Target, a Streptomyces integrase: MAHHDYAPDLLQTQREWTRTYQALAHAPASSNTALRRHLLDLSRYIAQTVPRAKQADLRRRAQGLS

Starting minibinder: SAVEELLRAYTEEVPDPESPAQLIFVVIIAAVDRGFSESDLRELAKMYVAAMLQEGVSREEIRSALLEDAREFESDGYTTQARIFREEAEKLR

This is the structural model for those sequences.
């Protein structure tokens, strides 16, 4: 519990990741280079900032899930 | 397989995607982050191309997308994934 307090900027980044992921899943393949670049940038930042074991928890926390 | 398992997990999170190809791209990013083997990453890249072909994307557009994605992967230090995408793009000449 206490060790899952994520910085507000990190939660915002994870929310943006989730939104970008959803946008890609619902968009045509031929027009999405910017979204793919954006998702890659966000993914790299999260991978460098958050231990792998905590990344699923971050994703749930950013969506308001426990 | 690890590939099939990862695909299933992401398909369940986003049911009924408008573009299966774009979902596979997301799976590729997750696989790279999880340290999947080169052979698994190549399998996913082939599935990505096949899905784009099935969705009616022209060979030229697919090649261009792969090369742009490869440039981005290389820029971020994902050298193996960049090479895989460039090799798949060469097959589409």
């Amino acid at each position: 519990m206490a060790h899952h307090d994520y910085a507000p900027d990190l939660l915002q980044t994870q929310r943006e990741w989730t939104r970008t992921y959803q946008a890609l899943a619902h968009a045509p393949a031929s027009s999405n280079t910017a979204l793919r670049r954006h998702l890659l940038d966000l993914s790299r930042y999260i991978a460098q900032t958050v231990p792998r074991a905590k990344q699923a928890d971050l994703r749930r926390r950013a969506q308001g899930l426990s | 397989s690890a590939v099939e398992e990862l695909l299933r997990a992401y398909t369940e999170e986003v049911p009924d995607p408008e573009s299966p190809a774009q979902l596979i791209f997301v799976v590729i990013i997750a696989a790279v982050d999880r340290g999947f083997s080169e052979s698994d990453l190549r399998e996913l890249a082939k599935m990505y191309v096949a899905a784009m072909l099935q969705e009616g994307v022209s060979r030229e557009e697919i090649r261009s997308a792969l090369l742009e994605d490869a440039r981005e992967f290389e820029s971020d230090g994902y050298t193996t994934q960049a090479r895989i995408f460039r090799e798949e793009a060469e097959k589409l000449r």

All structures and outcomes here are computed predictions, and none has been measured in an experiment.

## Round 1

The starting binder has no reliable placement on the target, so its contacts are unknown. What does Tyr10Leu + Gly77Tyr, in its first helix and a loop, do?

Prediction: The pair is predicted to destabilize the complex, and the start remains the running best. The placement stays uncertain, leaving no contacts to explain the result.

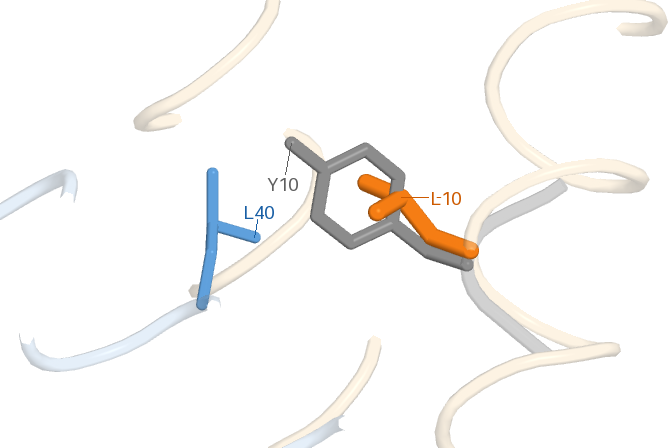
Tyr10Leu near target Leu40, with the old binder overlaid on the new pose, the old side chain gray, the new one orange and target residues blue. These views use one predicted model apiece and draw its polar contacts as dashes; the description keeps to bonds found in a majority of the models.

## Round 2

Binder Val14, in a loop, and Asp33, in helix 2, likewise have no known partners. How does Val14His + Asp33Lys fare?

Prediction: These mutations are expected to destabilize the complex and are dropped. The model again cannot place the binder, so the cause is unclear.

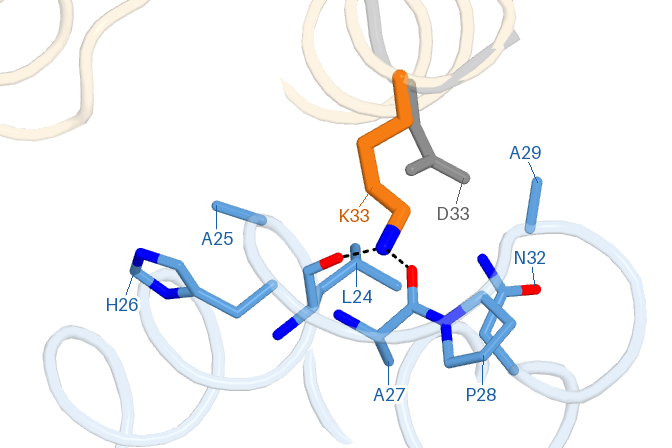
Asp33Lys with target residues Leu24 to Ala29 and Asn32, the old binder overlaid on the new pose.

## Round 3

Glu72 and Asp76 are acidic residues in binder helix 4, with no contacts assigned. What follows from Glu72Ala + Asp76Tyr?

Prediction: The change is predicted to stabilize the complex greatly, giving a new running best with a defined pose. Ala72 rests against target Arg37, while Tyr76 lies against target Leu40, Asp41 and Arg44 and hydrogen-bonds to Asp41. The small alanine may let the helices approach while the ring adds contact surface, but their contributions cannot be separated here.

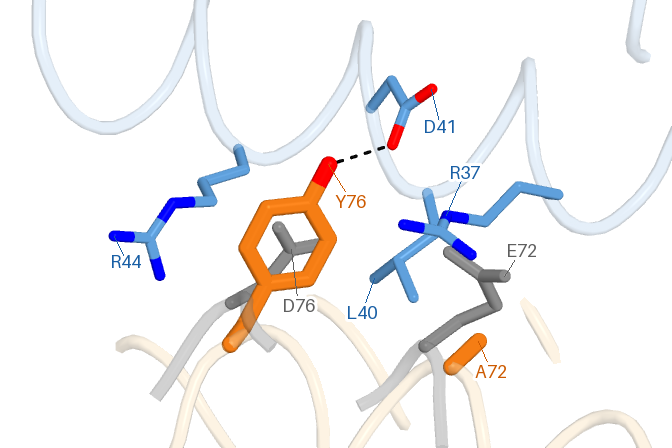
Glu72Ala + Asp76Tyr with target Arg37, Leu40, Asp41 and Arg44.

## Round 4

In binder helix 4, Asp69 forms a salt bridge with target Arg36, and Tyr76 touches target Leu40, Asp41 and Arg44. What is the effect of Asp69Trp + Tyr76Trp?

Prediction: The two tryptophans destabilize the modelled complex and are not kept. Trp69 meets target Leu40, and Trp76 touches only target Arg44. Losing the salt bridge and the hydrogen bond to target Asp41 probably costs more than the large rings supply.

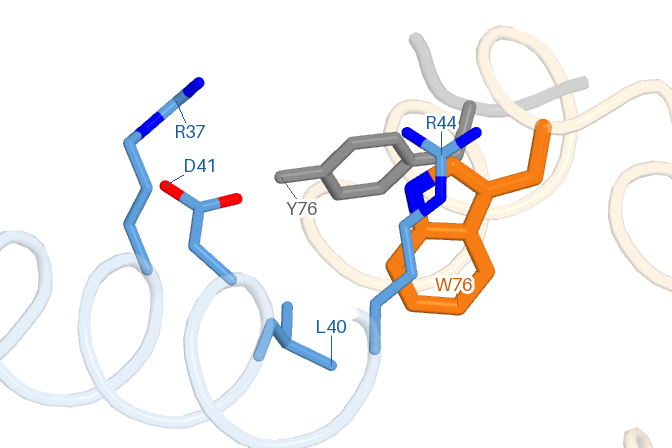
Tyr76Trp with target Arg37, Leu40, Asp41 and Arg44.

## Round 5

Binder Glu68, also in helix 4, touches target Thr33, while Tyr76 hydrogen-bonds to target Asp41. How does Glu68Ala + Tyr76Ala compare with the running best?

Prediction: It is predicted to destabilize the complex, so the running best stands. Ala68 still touches target Thr33, but Ala76 reaches only target Arg44. Removing the ring's contacts with target Leu40 and Asp41, with little in exchange, is a plausible cause.

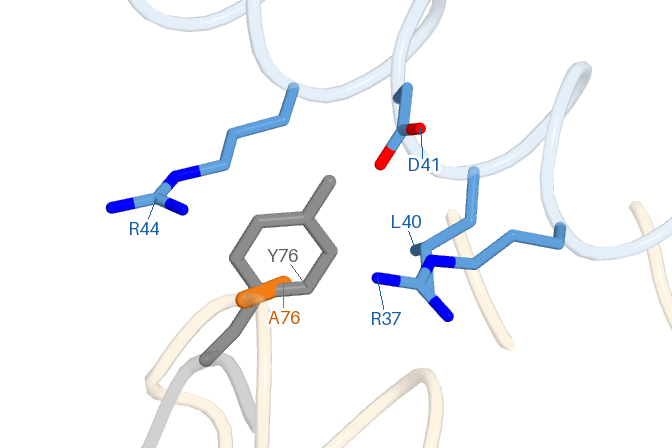
Tyr76Ala with target Arg37, Leu40, Asp41 and Arg44.

## Round 6

Binder Asp33 sits against target Ala47, and Tyr76 spans target Leu40, Asp41 and Arg44. What happens with Asp33Val + Tyr76Asp?

Prediction: The computed complex is destabilized, and neither mutation is kept. Val33 touches target Ser43 and Ala47. Asp76 forms salt bridges with target Arg37 and Arg44 but lies near the negative Asp41. In this combination, the new contacts may not repay that repulsion and the missing ring.

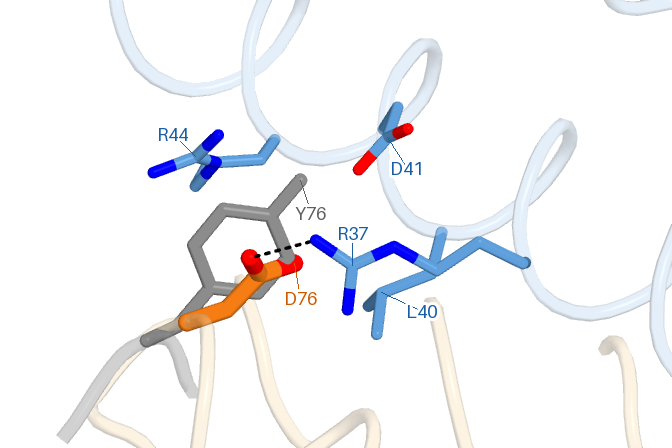
Tyr76Asp with target Arg37, Leu40, Asp41 and Arg44.

## Round 7

Arg34, in binder helix 2, lies against the similarly charged target Arg52, and binder Ala72 meets target Arg37. What does Arg34Ser + Ala72Phe do?

Prediction: The pair is predicted to destabilize the complex greatly and is discarded. Ser34 makes a backbone hydrogen bond with target Arg52, Phe72 contacts target Arg36, Arg37 and Leu40, and the binder shifts. The ring may need more room than the pose allows, outweighing any relief of repulsion.

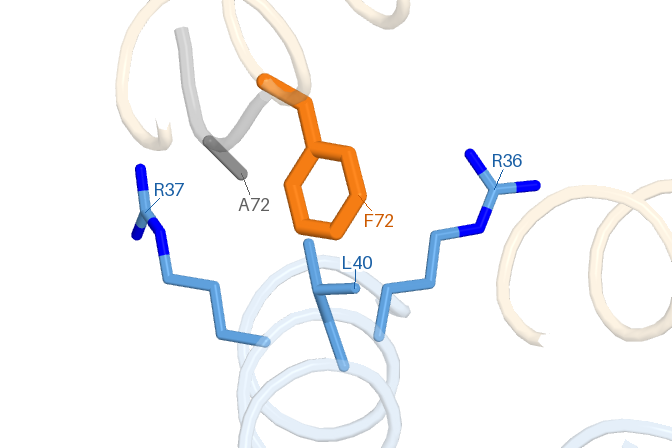
Ala72Phe with target Arg36, Arg37 and Leu40.

## Round 8

Binder loop residue Pro15 touches target Gln63, and Ala72 touches target Arg37. How does the complex respond to Pro15Glu + Ala72Glu?

Prediction: A large destabilization is predicted, and the running best is unchanged. The binder can no longer be placed reliably, so contacts offer no explanation. The earlier unplaced designs also carry Glu72, suggesting that it fits poorly despite the nearby arginine, though losing the rigid proline could contribute.

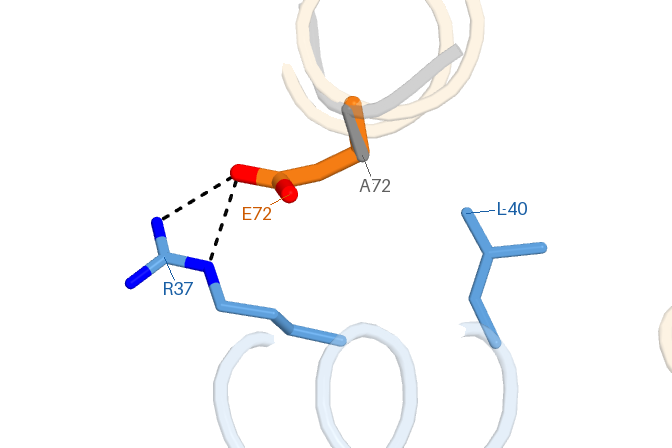
Ala72Glu with target Arg37 and Leu40.

## Round 9

In binder helix 2, Gln22 rests on target Leu24 and Leu23 grazes target Tyr21. What comes of Gln22Glu + Leu23Tyr?

Prediction: Together they are expected to destabilize the complex, and they are set aside. Glu22 keeps target Leu24 and adds a salt bridge to target Arg36, while Tyr23 only brushes target Tyr21. These contacts do not account for the loss.

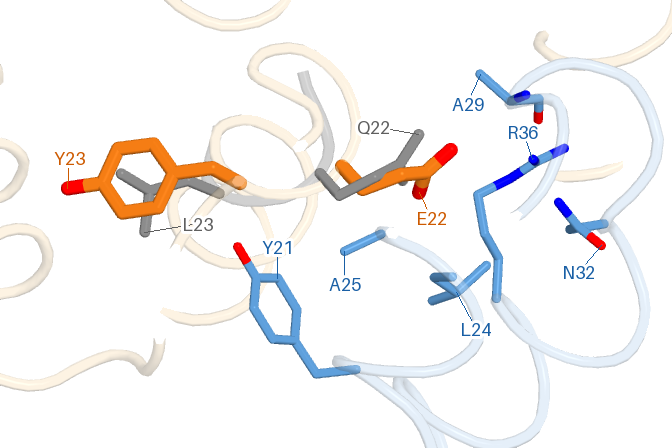
Gln22Glu + Leu23Tyr with target residues including Tyr21, Leu24 and Arg36.

## Round 10

Binder Pro17, in a loop, and Leu23 each make only glancing contact with target Tyr21. How does Pro17Phe + Leu23Tyr fare?

Prediction: This pair is predicted to stabilize the complex and joins the running best. Phe17 lies against target Tyr21, Leu24 and Ala25, and binder Glu18 gains a main-chain hydrogen bond with target Ala25. Tyr23 has no consistent partner, so the gain probably comes from phenylalanine covering this hydrophobic patch, although it is not tested alone.

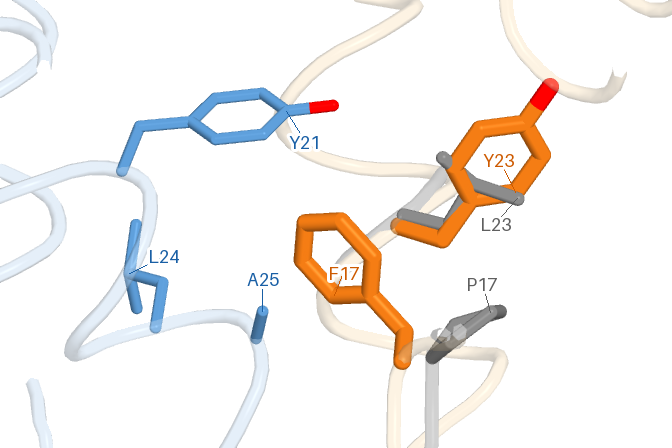
Pro17Phe + Leu23Tyr with target Tyr21, Leu24 and Ala25, the old binder overlaid on the new pose.

## Round 11

Binder Asp33 now forms a salt bridge with target Arg52, and Tyr76 still contacts target Leu40, Asp41 and Arg44. What is the effect of Asp33Leu + Tyr76Asp?

Prediction: The mutations stabilize the modelled complex, and both are carried forward. Leu33 reaches target Ser43, Arg44 and Ala47. Asp76 forms a salt bridge with target Arg44, though it sits near target Asp41. Since Tyr76Asp loses alongside Val33 in round 6, leucine's longer reach may make the difference, but binder positions 17 and 23 also differ between these rounds.

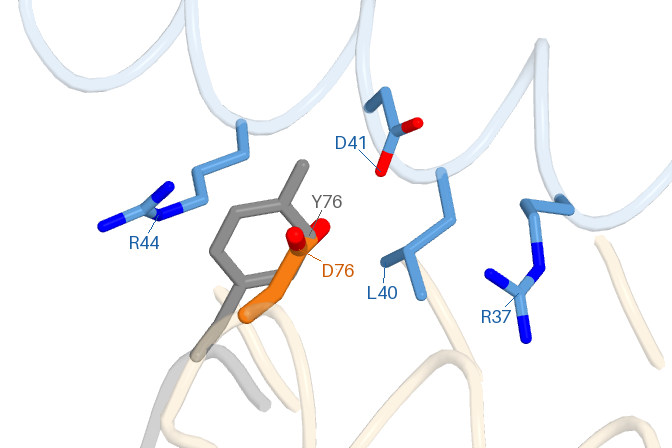
Tyr76Asp with target Arg37, Leu40, Asp41 and Arg44.

## Round 12

Glu55, in binder helix 3, touches target Ala29, and binder Asp69 pairs with target Arg36. What follows from Glu55Met + Asp69Asn?

Prediction: The change is predicted to destabilize the complex severely and is rejected. Met55 has no lasting contact, Asn69 scarcely reaches target Arg36, and the binder loop loses contacts at Glu18 and Ser19. Asparagine resembles aspartate in size, so the missing charge is a likely factor, consistent with round 4. The mutation at 55 may share responsibility.

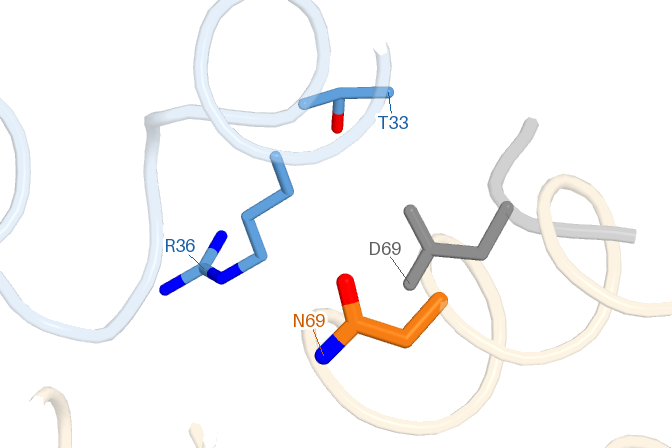
Asp69Asn with target Thr33 and Arg36.

## Round 13

Binder loop residue Ser19 sits against target Pro28 and Ala29, and Ala72 against target Arg37. What does Ser19Lys + Ala72Leu do?

Prediction: It is expected to destabilize the complex, so the running best holds. Lys19 only skims target Ala25 and Ala27, while Leu72 contacts target Arg36, Arg37 and Leu40. The binder moves, and its Phe17 loses target Leu24. Either larger side chain could be displacing it from a close fit.

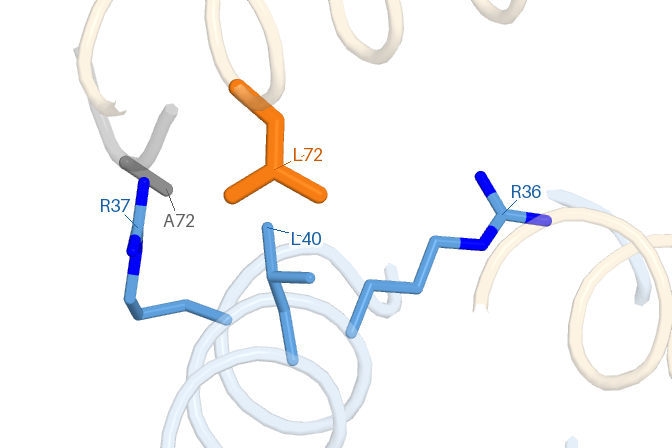
Ala72Leu with target Arg36, Arg37 and Leu40.

## Round 14

Binder Ser19 touches target Pro28 and Ala29, while Phe25, in helix 2, lies on target Arg36. How does Ser19Arg + Phe25Arg compare?

Prediction: The computed complex is strongly destabilized, and the pair is dropped. Arg19 and Arg25 hydrogen-bond to the target backbone at Ala27 and Arg36, respectively, but the pose changes and binder Phe17 loses target Leu24 and Ala25. Crowding at 19 and repulsion between Arg25 and target Arg36 are both plausible causes.

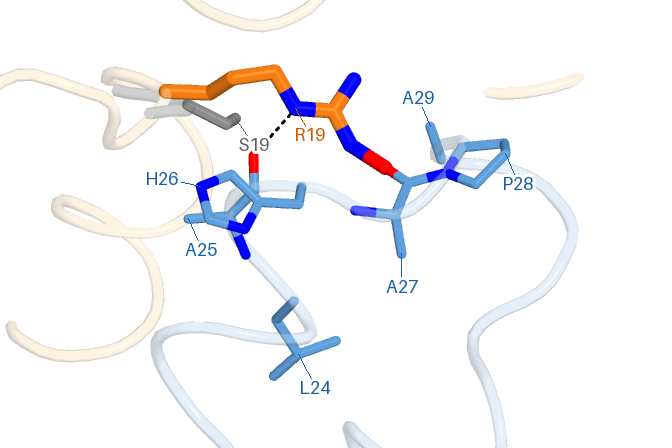
Ser19Arg with target residues Leu24 to Ala29, the old binder overlaid on the new pose.

## Round 15

Binder Phe17 covers target Tyr21, Leu24 and Ala25, and Ala72 meets target Arg37. What happens with Phe17Met + Ala72Tyr?

Prediction: These mutations are predicted to destabilize the complex greatly and are not kept. Met17 retains the same partners and Tyr72 touches target Thr33 and Arg37, but binder Ser19 leaves target Pro28 and Ala29. Bulk at 72 seems the likelier problem, given round 7, though methionine may also fit less well than a ring.

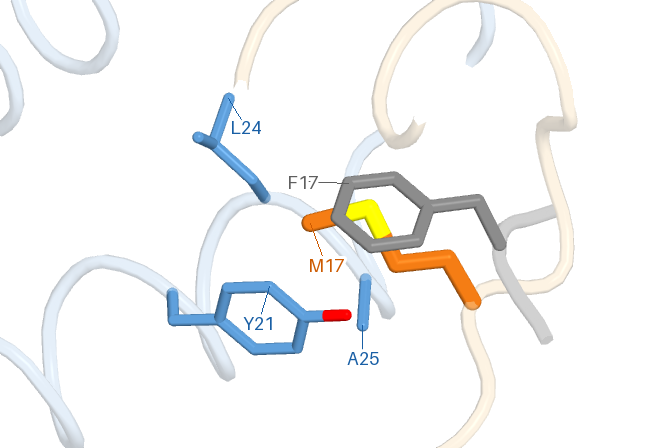
Phe17Met with target Tyr21, Leu24 and Ala25.

## Round 16

Binder Phe17 lies on target Tyr21, Leu24 and Ala25, while its neighbor Glu18 touches target His26 and shares a main-chain hydrogen bond with Ala25. What comes of Phe17Pro + Glu18Asn?

Prediction: Destabilization is predicted, leaving the running best in place. Pro17 merely grazes target Tyr21, and Asn18 hardly meets target Ala25 and His26. The loop probably suffers from losing both its aromatic contact and its hydrogen bond, mirroring round 10.

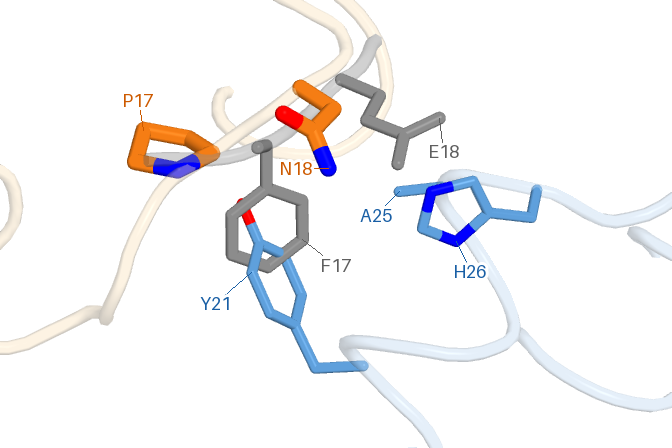
Phe17Pro + Glu18Asn with target Tyr21, Ala25 and His26, the old binder overlaid on the new pose.

## Round 17

Val26, in binder helix 2, touches target Tyr21, and binder Glu55 touches target Ala29. How does Val26Glu + Glu55Thr fare?

Prediction: The pair sharply destabilizes the modelled complex and is discarded. Glu26 contacts target Trp17 and Tyr21 and hydrogen-bonds to target Ser43, while Thr55 finds no regular partner. Putting a charge among aromatic residues may be costly. As in round 12, replacing Glu55 also coincides with lost contacts at binder Glu18 and Ser19.

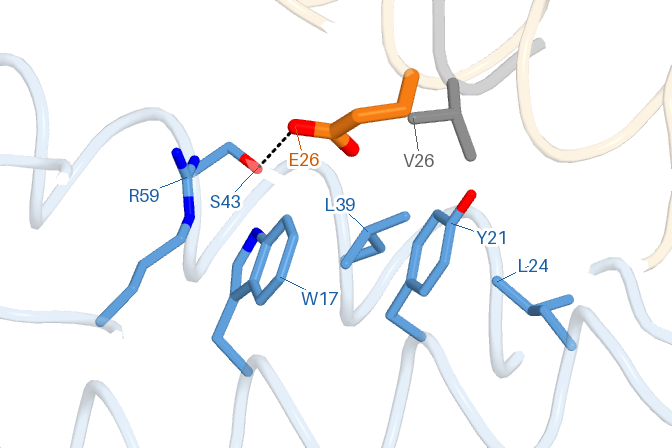
Val26Glu with target residues including Trp17, Tyr21 and Ser43.

## Round 18

In binder helix 4, Arg71 makes no consistent target contact, and Ala72 touches target Arg37. What is the effect of Arg71Lys + Ala72Leu?

Prediction: The change is predicted to destabilize the complex and is not adopted. Lys71 also lacks a partner. Leu72 contacts target Arg36, Arg37 and Leu40, but binder Glu68 and Asp76 lose their packing against target Thr33 and Arg44, respectively. Because the mutation at 71 is conservative, leucine's bulk is the probable cause.

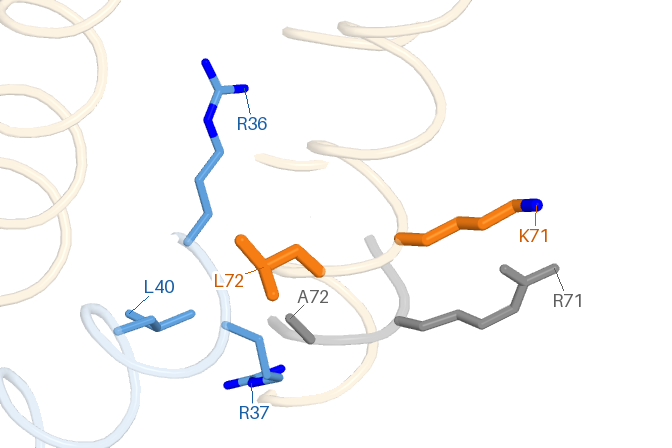
Arg71Lys + Ala72Leu with target Arg36, Arg37 and Leu40.

## What the target favors

The overall best is the design from round 11. It differs from the start by Pro17Phe + Leu23Tyr + Asp33Leu + Glu72Ala and is predicted to form a far more stable complex, with a confidently modelled interface.

Its sequence: SAVEELLRAYTEEVPDFESPAQYIFVVIIAAVLRGFSESDLRELAKMYVAAMLQEGVSREEIRSALLEDARAFESDGYTTQARIFREEAEKLR

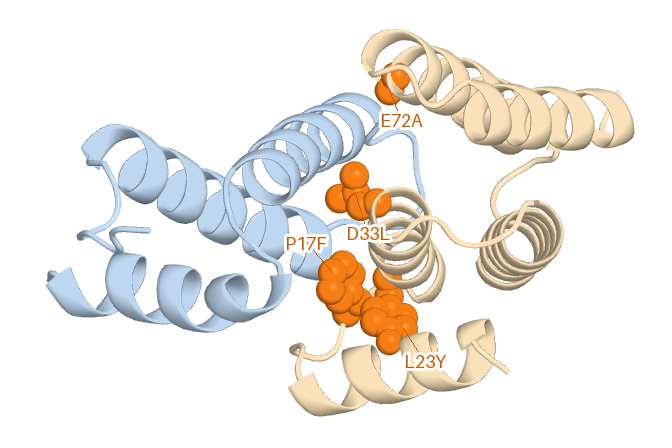
The whole final complex, with the target pale blue, the binder pale orange and side chains that differ from the start as orange spheres.

Because every round pairs two mutations, preferences at single positions are inferences. Around target Tyr21 to Ala29, the predictions favor a close-fitting binder loop, with an aromatic residue at 17, a main-chain hydrogen bond from 18 and a small serine at 19. Nearby, they favor keeping the binder's neutral Gln22, hydrophobic Val26 and Glu55.

Along the target helix from Thr33 to Ala47, they favor binder Phe25 and a negative Asp69 at target Arg36, a small Ala72 against target Arg37, and a hydrophobic Leu33 across target Ser43, Arg44 and Ala47. Binder Ile29 and Phe73 supply nonpolar contact at target Leu40, though neither is varied. Binder position 76 accommodates tyrosine or, in the design with Leu33, an aspartate paired with target Arg44.

The predictions disfavor designs with larger side chains at binder position 72, long positive ones at 19, a charge at 25 or 26, or no negative charge at 69. Extra contacts at one residue tend not to help when they come at the expense of the fit elsewhere.